A binder for this site on sporulation initiation phosphotransferase F has to cover exposed isoleucines that lie among charged and polar side chains, on a largely helical surface. Burying hydrocarbon is generally favorable, but stripping water from the neighboring charges is costly unless they find new partners. The binder here is a nanobody, and numbering runs sequentially along each chain, with no antibody scheme. Nothing has been tested at the bench, so all structures and effects on binding are computed.

Target sequence: MKKAKLLIIDDEQELVTTLAERLNLRGYDANGVTSFSEAITFIKQIPDVIILDIGLQDTDGLEVLKRIKEINPSIQVIMLSGYGDNERINKSLQNGAFDYLIKPVDIEELVSKINSAKLKKEEME

Starting nanobody: QLQLVESGGGLVQAGGSMRLSCAASRNIDDYLMGWHRQAPGKQRELVAKIFGLSINYADSVKGRFTISRDNTKNTVYLQMNSLKVEDTAVYYCAARDVLTFDKYWGQGTQVTVSS

A model of the two together, with the target as the first chain:
């Protein structure tokens, strides 16, 4: 049975570390990075789902979403967003994001969205 | 600045095979590499693209064309089998720098498939 491969991209080190550990305890293959340049190595291995902070420090998260979808449109992207960022959330969905979550992250809600995103990827294959 | 030089084009009979090569002027490991083609009077279209383990093909070429890369030679290939007259076009190598978003094109190589 192949574990779902997850990549978390968020400039908050504690968040990516903690979230990856909690997801790994739940049977995922999760890795966390704090920049898009660090993400490139993992993207080459075709993650199933990317969990992407919309407010990355050095790169617009919407632009990162567009790059991921250009590389491989089957990769599913769940956006992480702060409160009150409806315009950027809507643009992300228009640009092919699977779904979004408002911070702080509820792990049960995230797992539900990851599983739904994985199913969508499988239908596209 | 990345430069791309295509080679391997020419005339081939329908049902035949041809291999295109694209030599890059430097390391292409972090580039989304691709082949596009443009038939006379048509818009340029994606044929195939490759980044790491990710490979995608246009529906019209699936099962007939294979994209591959050799990073040690900074070269991308397009193996074209079971060629059809409809495959006649100028084929362009393309590279997208995944970090800067810059896009680069080769000069193109003509592929002509005769019946």
């Amino acid at each position: 049975m192949k574990k779902a491969k997850l990549l978390i991209i968020d400039d908050e080190q504690e968040l990516v570390t903690t979230l990856a550990e909690r997801l790994n305890l739940r049977g995922y293959d999760a890795n966390g990075v704090t920049s898009f340049s660090e993400a490139i190595t993992f993207i080459k291995q075709i993650p199933d789902v990317i969990i992407l902070d919309i407010g990355l420090q050095d790169t617009d998260g919407l632009e990162v979403l567009k790059r991921i979808k250009e590389i491989n449109p089957s990769i599913q992207v769940i956006m992480l967003s702060g409160y009150g960022d409806n315009e950027r959330i809507n643009k992300s969905l228009q640009n092919g994001a699977f779904d979004y979550l408002i911070k702080p992250v509820d792990i049960e809600e995230l797992v539900s969205k990851i599983n739904s995103a994985k199913l969508k990827k499988e239908e596209m294959e | 600045q990345l430069q791309l030089v295509e080679s391997g084009g020419g005339l081939v009979q329908a049902g035949g095979s041809m291999r295109l090569s694209c030599a890059a002027s430097r390391n292409i490991d972090d580039y989304l590499m691709g082949w596009h083609r443009q038939a006379p009077g048509k818009q340029r279209e994606l044929v195939a693209k490759i980044f790491g383990l990710s490979i995608n093909y246009a529906d019209s070429v699936k099962g007939r064309f294979t994209i591959s890369r050799d990073n040690t030679k900074n070269t991308v290939y397009l193996q074209m089998n079971s060629l059809k007259v409809e495959d006649t076009a100028v084929y362009y190598c393309a590279a997208r720098d995944v970090l800067t978003f810059d896009k680069y094109w080769g000069q193109g190589t003509q592929v002509t498939v005769s019946s």

In the starting model, CDR1 meets target K44 through D29 and D30, while its L32 rests against target E70 and I71. CDR2 lays F51 across target I40, K44 and I71, with hydrogen bonds from K49, L53 and S54 around it. CDR3 pairs R96 with target E70 and uses V98, L99 and F101 to cover target S37, I40, R67 and I71.

## Trial 1: R96K

R96K, in CDR3, leaves predicted binding about where it was. Lysine keeps the salt bridge that arginine makes with target E70 and also packs against that residue, which suggests that either positive side chain can serve. The starting design remains the running best.

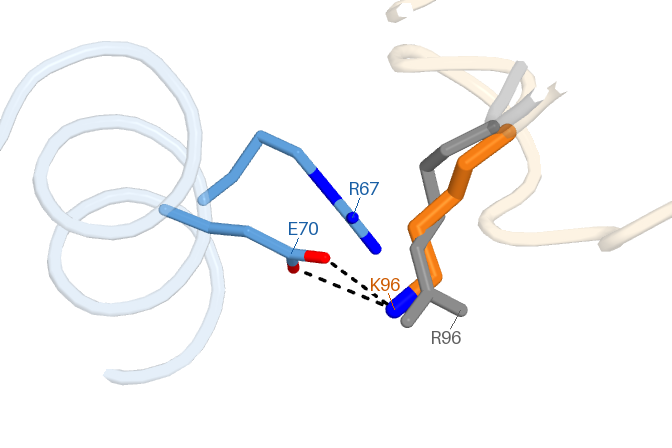
R96K beside target R67 and E70, with the old side chain gray, the new one orange and target residues blue. These views use one predicted model apiece and draw its polar contacts as dashes; a bond that most other predictions lack is treated as absent in the text.

## Trial 2: L32S

L32S, in CDR1, is predicted to weaken binding greatly. Leucine lies against target E70 and I71, whereas the serine variant cannot be placed on the target with confidence. A small hydroxyl side chain may remove nonpolar cover or support for the neighboring loops, but without a reliable structure this is conjecture. Leucine stays.

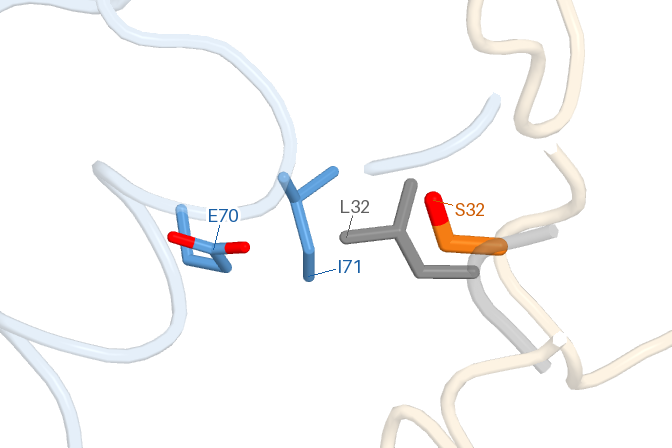
L32S with target E70 and I71.

## Trial 3: F101W

F101W, in CDR3, is predicted to strengthen binding by a wide margin. Phenylalanine contacts only target R67, while tryptophan extends over R67, E70 and I71. The broader indole probably suits the flat guanidinium of arginine and the methylene groups of both charged residues. That seems to outweigh the contacts lost between binder V98 and target I71, and between binder L99 and target I40. The mutation is carried forward.

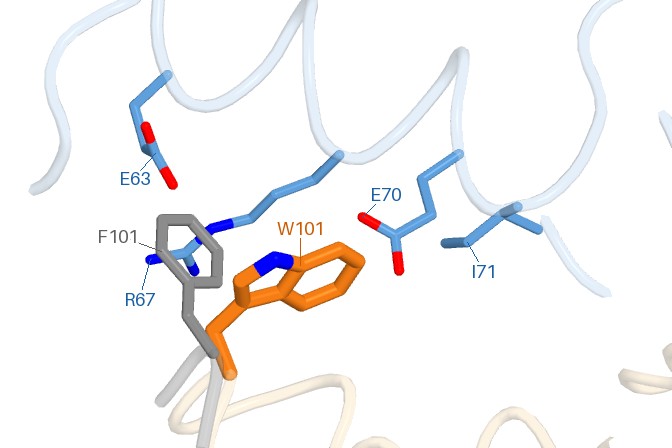
F101W among target E63, R67, E70 and I71.

## Trial 4: K49Q

Adding K49Q, in CDR2, is predicted to strengthen binding. Both side chains hydrogen-bond to the backbone of target E70, but glutamine does so without a charge to desolvate, which may be its advantage. Binder N56 and V98 also gain hydrogen bonds to target I71 and R67, respectively, and V98 reaches target F36. Some packing goes, including binder L32 on target E70 and binder W101 on target I71. The running best is now K49Q/F101W.

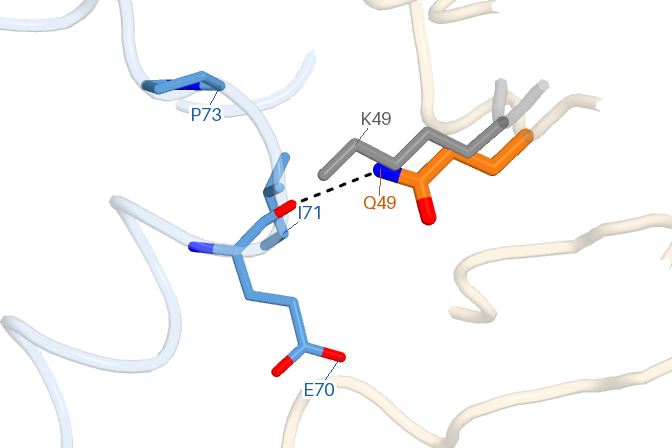
K49Q near target E70, I71 and P73.

## Trial 5: N56I

Predicted binding is essentially unchanged by N56I, in CDR2. Asparagine's hydrogen bond to the backbone of target I71 disappears, and isoleucine only grazes target I71, N72 and P73. Binder Q49 and S54 pick up bonds to the I71 backbone, perhaps making up the difference. The mutation is not kept.

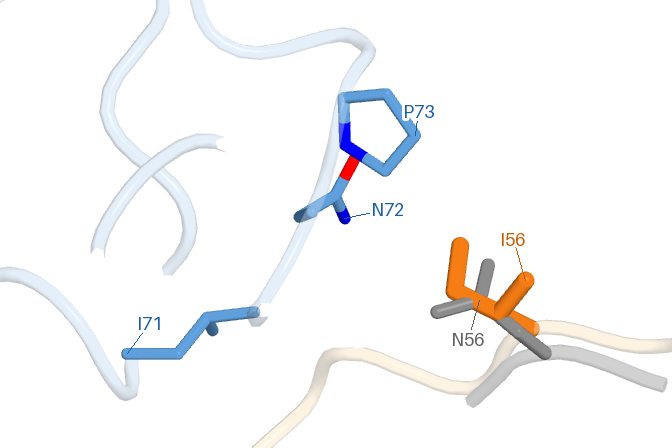
N56I alongside target I71, N72 and P73.

## Trial 6: S54Y

S54Y, also in CDR2, is predicted to weaken binding. Serine hydrogen-bonds to target N72; tyrosine gives up that bond and spreads over target I46, I71 and N72. Binder Q49 and N56 lose their bonds to the target backbone too, so the ring appears to gain surface at the expense of the local polar network. Serine is retained.

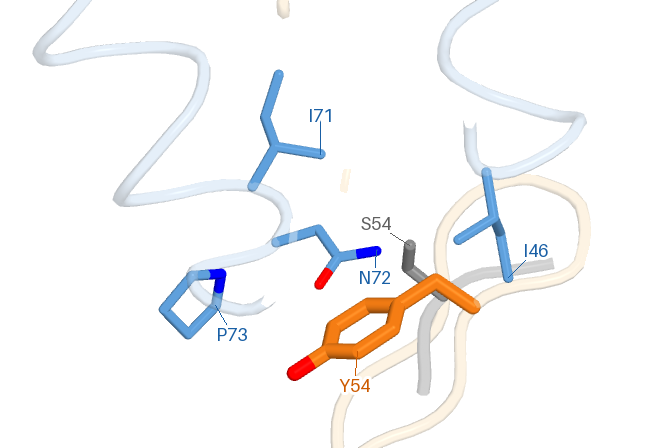
S54Y with target I46, I71, N72 and P73.

## Trial 7: L53R

The CDR2 mutation L53R is predicted to weaken binding and is set aside. Leucine packs against target Q45 and I46 while its backbone bonds to that of target K44. Arginine keeps all this and adds a hydrogen bond to Q45, but binder F51 loses target I43. A flexible, charged side chain may be a poorer neighbor for I46 than leucine is.

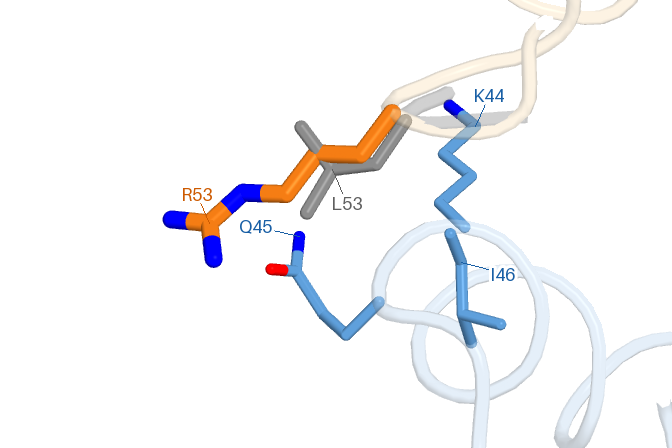
L53R beside target K44, Q45 and I46.

## Trial 8: L53E

L53E puts the opposite charge at that position and is also predicted to weaken binding. The backbone bond to target K44 and the contact with target I46 survive, but packing on target Q45 is lost. Since neither charge helps, leucine's nonpolar fit is the likelier requirement, and the running best stands.

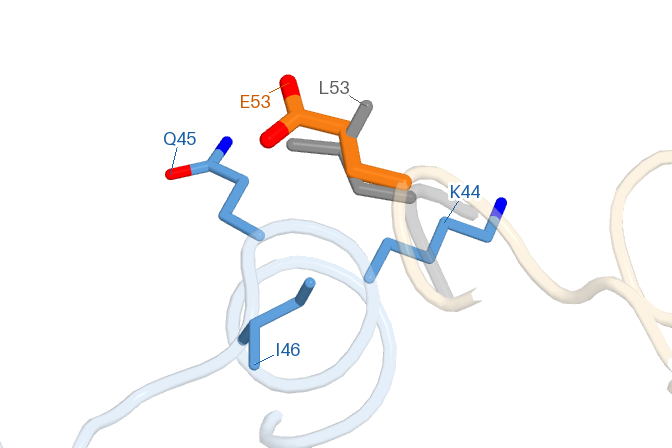
L53E beside target K44, Q45 and I46.

## Trial 9: D29W

With D29W, in CDR1, binding is predicted to weaken sharply. Either residue hydrogen-bonds to target K44 through its backbone, so the direct contact does not explain the drop. Removing a negative charge near that lysine may matter, as may shifts elsewhere, including the loss of the bond from binder N56 to target I71. Aspartate stays.

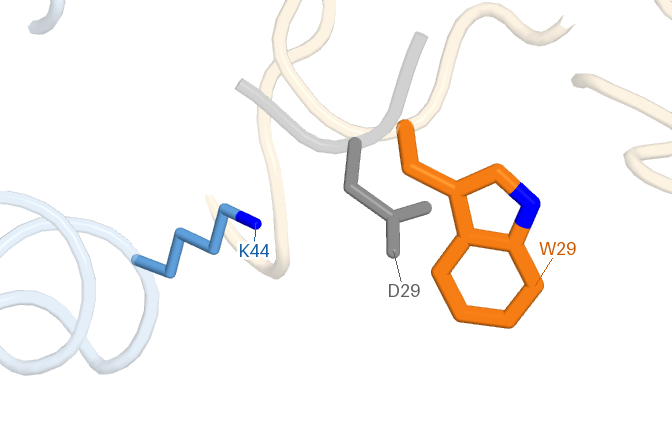
D29W with target K44.

## Trial 10: G52D

G52D, in CDR2, is predicted to weaken binding. Glycine scarcely reaches target K44, and aspartate packs against it without forming a salt bridge. Next door, binder L53 loses its backbone bond to K44 and its contact with target Q45. Glycine probably allows a loop shape that lets the two backbones meet, and it is retained.

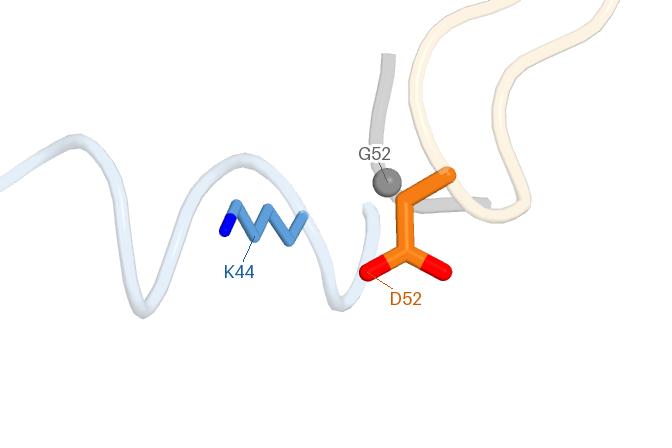
G52D next to target K44.

## Trial 11: W101Y

Back in CDR3, W101Y is predicted to weaken binding substantially. Tyrosine still packs against target R67 and E70 and even adds a hydrogen bond to E70, so the contacts alone do not account for the result. The smaller ring plausibly covers these side chains less well, and an exposed hydrogen bond often earns little in competition with water. Tryptophan stays.

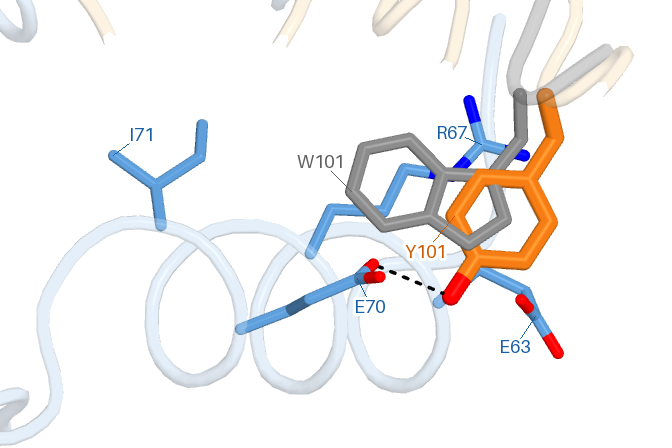
W101Y among target E63, R67, E70 and I71.

## Trial 12: W101N

A large weakening of binding is predicted for W101N as well. Where tryptophan lies across target R67 and E70, asparagine only brushes R67. The short amide offers little to replace the aromatic face, which is the likely cause, and the running best is unchanged.

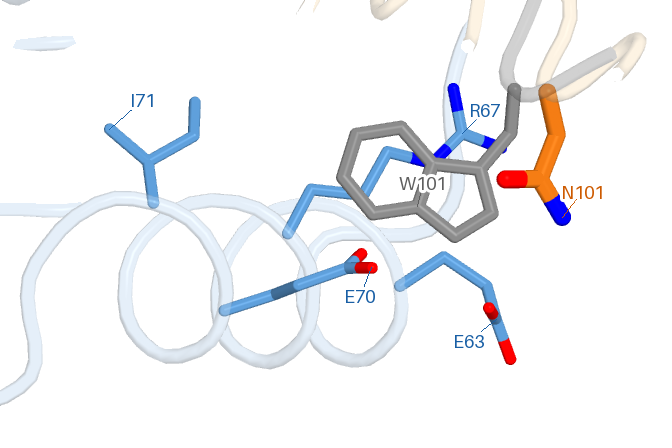
W101N with target E63, R67, E70 and I71.

## Trial 13: W101F

W101F restores the starting residue, now alongside binder Q49, and is predicted to weaken binding greatly. Phenylalanine touches target F36, E63 and R67 but leaves E70, and binder V98 loses its contacts with target F36, R67 and I71. Together with the tyrosine result, this points to the size and shape of the indole, beyond aromatic character alone. The reversion is dropped.

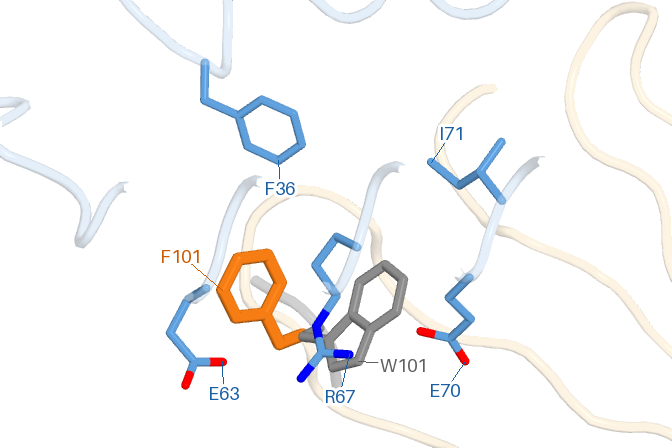
W101F among target F36, E63, R67, E70 and I71.

## Trial 14: L53V

L53V, in CDR2, is predicted to weaken binding severely. Valine has the same partners as leucine, bonding to the backbone of target K44 and touching target Q45 and I46. However, binder F51 loses target I43, and binder N56 loses its bond to target I71. A shorter, beta-branched side chain may seat the loop differently, though the contacts do not explain why the penalty is so large. Leucine is retained.

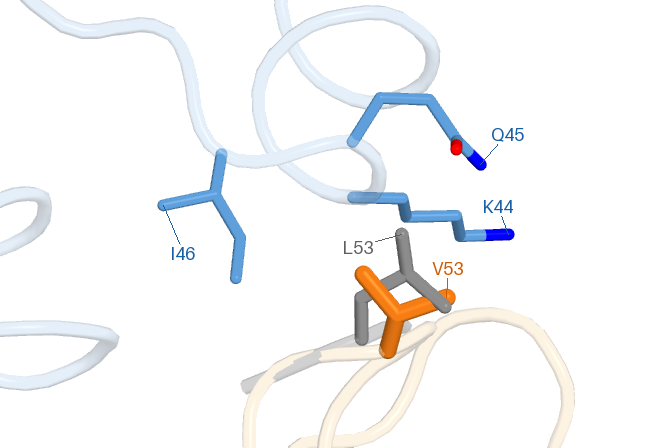
L53V near target K44, Q45 and I46.

## Trial 15: L53F

Enlarging the same side chain with L53F is predicted to weaken binding, though less than valine does. The contacts with target K44, Q45 and I46 persist, while binder V98 loses its backbone bond to target R67. Hydrophobicity alone seems insufficient here, and leucine's length and branching probably matter too. The running best holds.

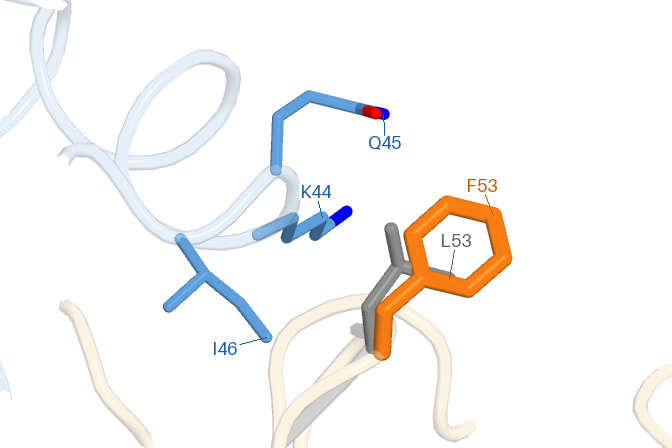
L53F near target K44, Q45 and I46.

## Trial 16: F51S

F51S, in CDR2, is predicted to weaken binding drastically and is discarded. In the running best, phenylalanine spans target I43, K44 and I71, bridging the two helices. With serine, no dependable arrangement of the complex emerges, presumably because so small a residue cannot cover this nonpolar patch.

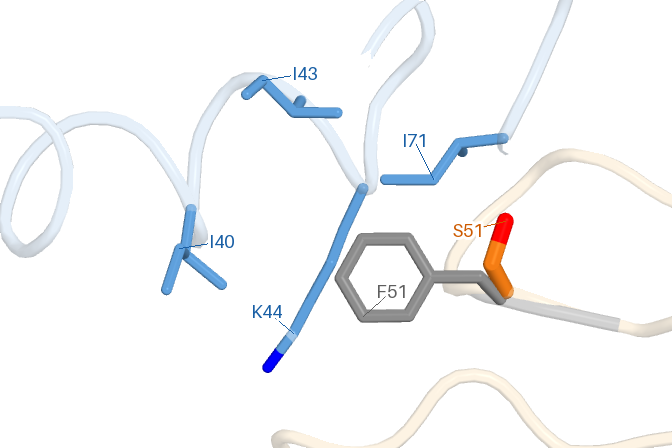
F51S laid onto the earlier design's pose, with target I40, I43, K44 and I71.

## Trial 17: F51N

Binding is likewise predicted to weaken greatly with F51N. The placement of the nanobody is again uncertain, so no new contacts can be assigned. Asparagine is larger than serine, but its polar amide is probably a poor substitute for a ring against target I43 and I71. Phenylalanine stays.

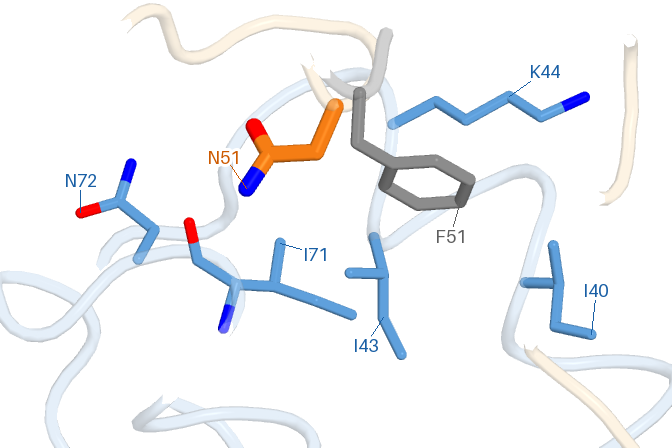
F51N laid onto the earlier design's pose, with target I40, I43, K44, I71 and N72.

## Trial 18: S54Q

S54Q, in CDR2, is predicted to weaken binding markedly. Like serine, glutamine hydrogen-bonds to target N72, and it adds a bond to the backbone of target I43 and packing on target I46 and I71. Meanwhile binder V98 loses target F36, R67 and I71. Accommodating the longer side chain may shift the nanobody enough to loosen CDR3, so serine remains.

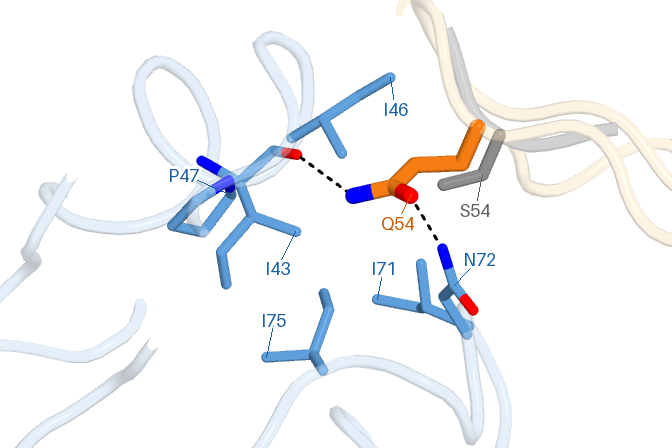
S54Q with target I43, I46, I71 and N72.

## Trial 19: V98W

V98W, in CDR3, is predicted to weaken binding. Tryptophan keeps valine's packing on target F36, I40 and I71 and extends to target A39 and I43. However, the backbones of binder residues 98 and 99 both lose their hydrogen bonds to target R67. The extra bulk probably displaces the loop from that arginine, and the mutation is not kept.

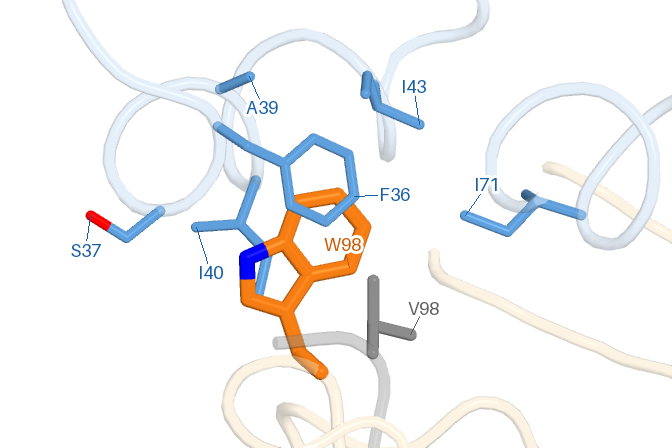
V98W among target F36, A39, I40, I43 and I71.

## The resulting design

The best design overall is K49Q/F101W, which is predicted to bind far more strongly than the starting nanobody and has a confidently modelled interface.

Final sequence: QLQLVESGGGLVQAGGSMRLSCAASRNIDDYLMGWHRQAPGKQRELVAQIFGLSINYADSVKGRFTISRDNTKNTVYLQMNSLKVEDTAVYYCAARDVLTWDKYWGQGTQVTVSS

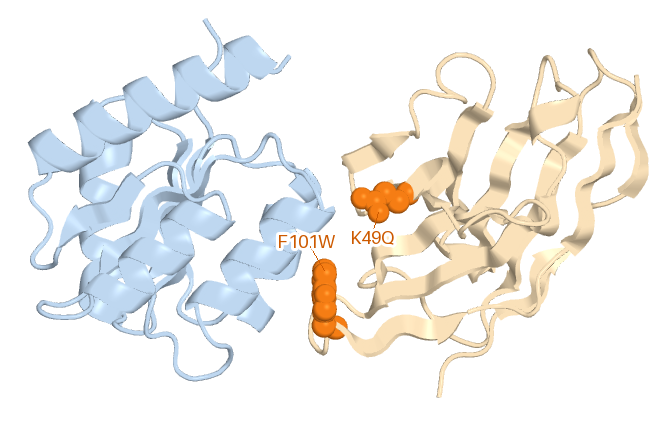
The whole final complex, with the target pale blue, the binder pale orange and the K49Q/F101W side chains as orange spheres.

## What this target wants

The predictions favor closely fitted nonpolar side chains on CDR2 and CDR3. Tryptophan at binder position 101 covers target R67 and E70, and phenylalanine at 51 bridges target I43, K44 and I71. Leucine at 53 suits target Q45 and I46, and a compact valine at 98 suits target F36, I40 and I71. Leucine is also favored over serine at binder position 32, although that comparison comes from the starting design and L32 makes no clear target contact in the final one.

Around this packing, the models favor neutral glutamine at 49 for the backbone of target E70, a small serine at 54 for target N72, and glycine at 52 beside the backbone pairing with target K44. Binder D29 and D30 also meet that lysine. Position 96 accepts arginine or lysine opposite target E70, and 56 tolerates asparagine or isoleucine.

The predictions argue against small polar residues at 32 or 51, smaller side chains at 101, a change of charge or shape at 53, and added bulk at 29, 52, 54 or 98. Several variants gain local contacts and still bind less well in the models, so each new contact has to be weighed against what it disturbs across the rest of the interface.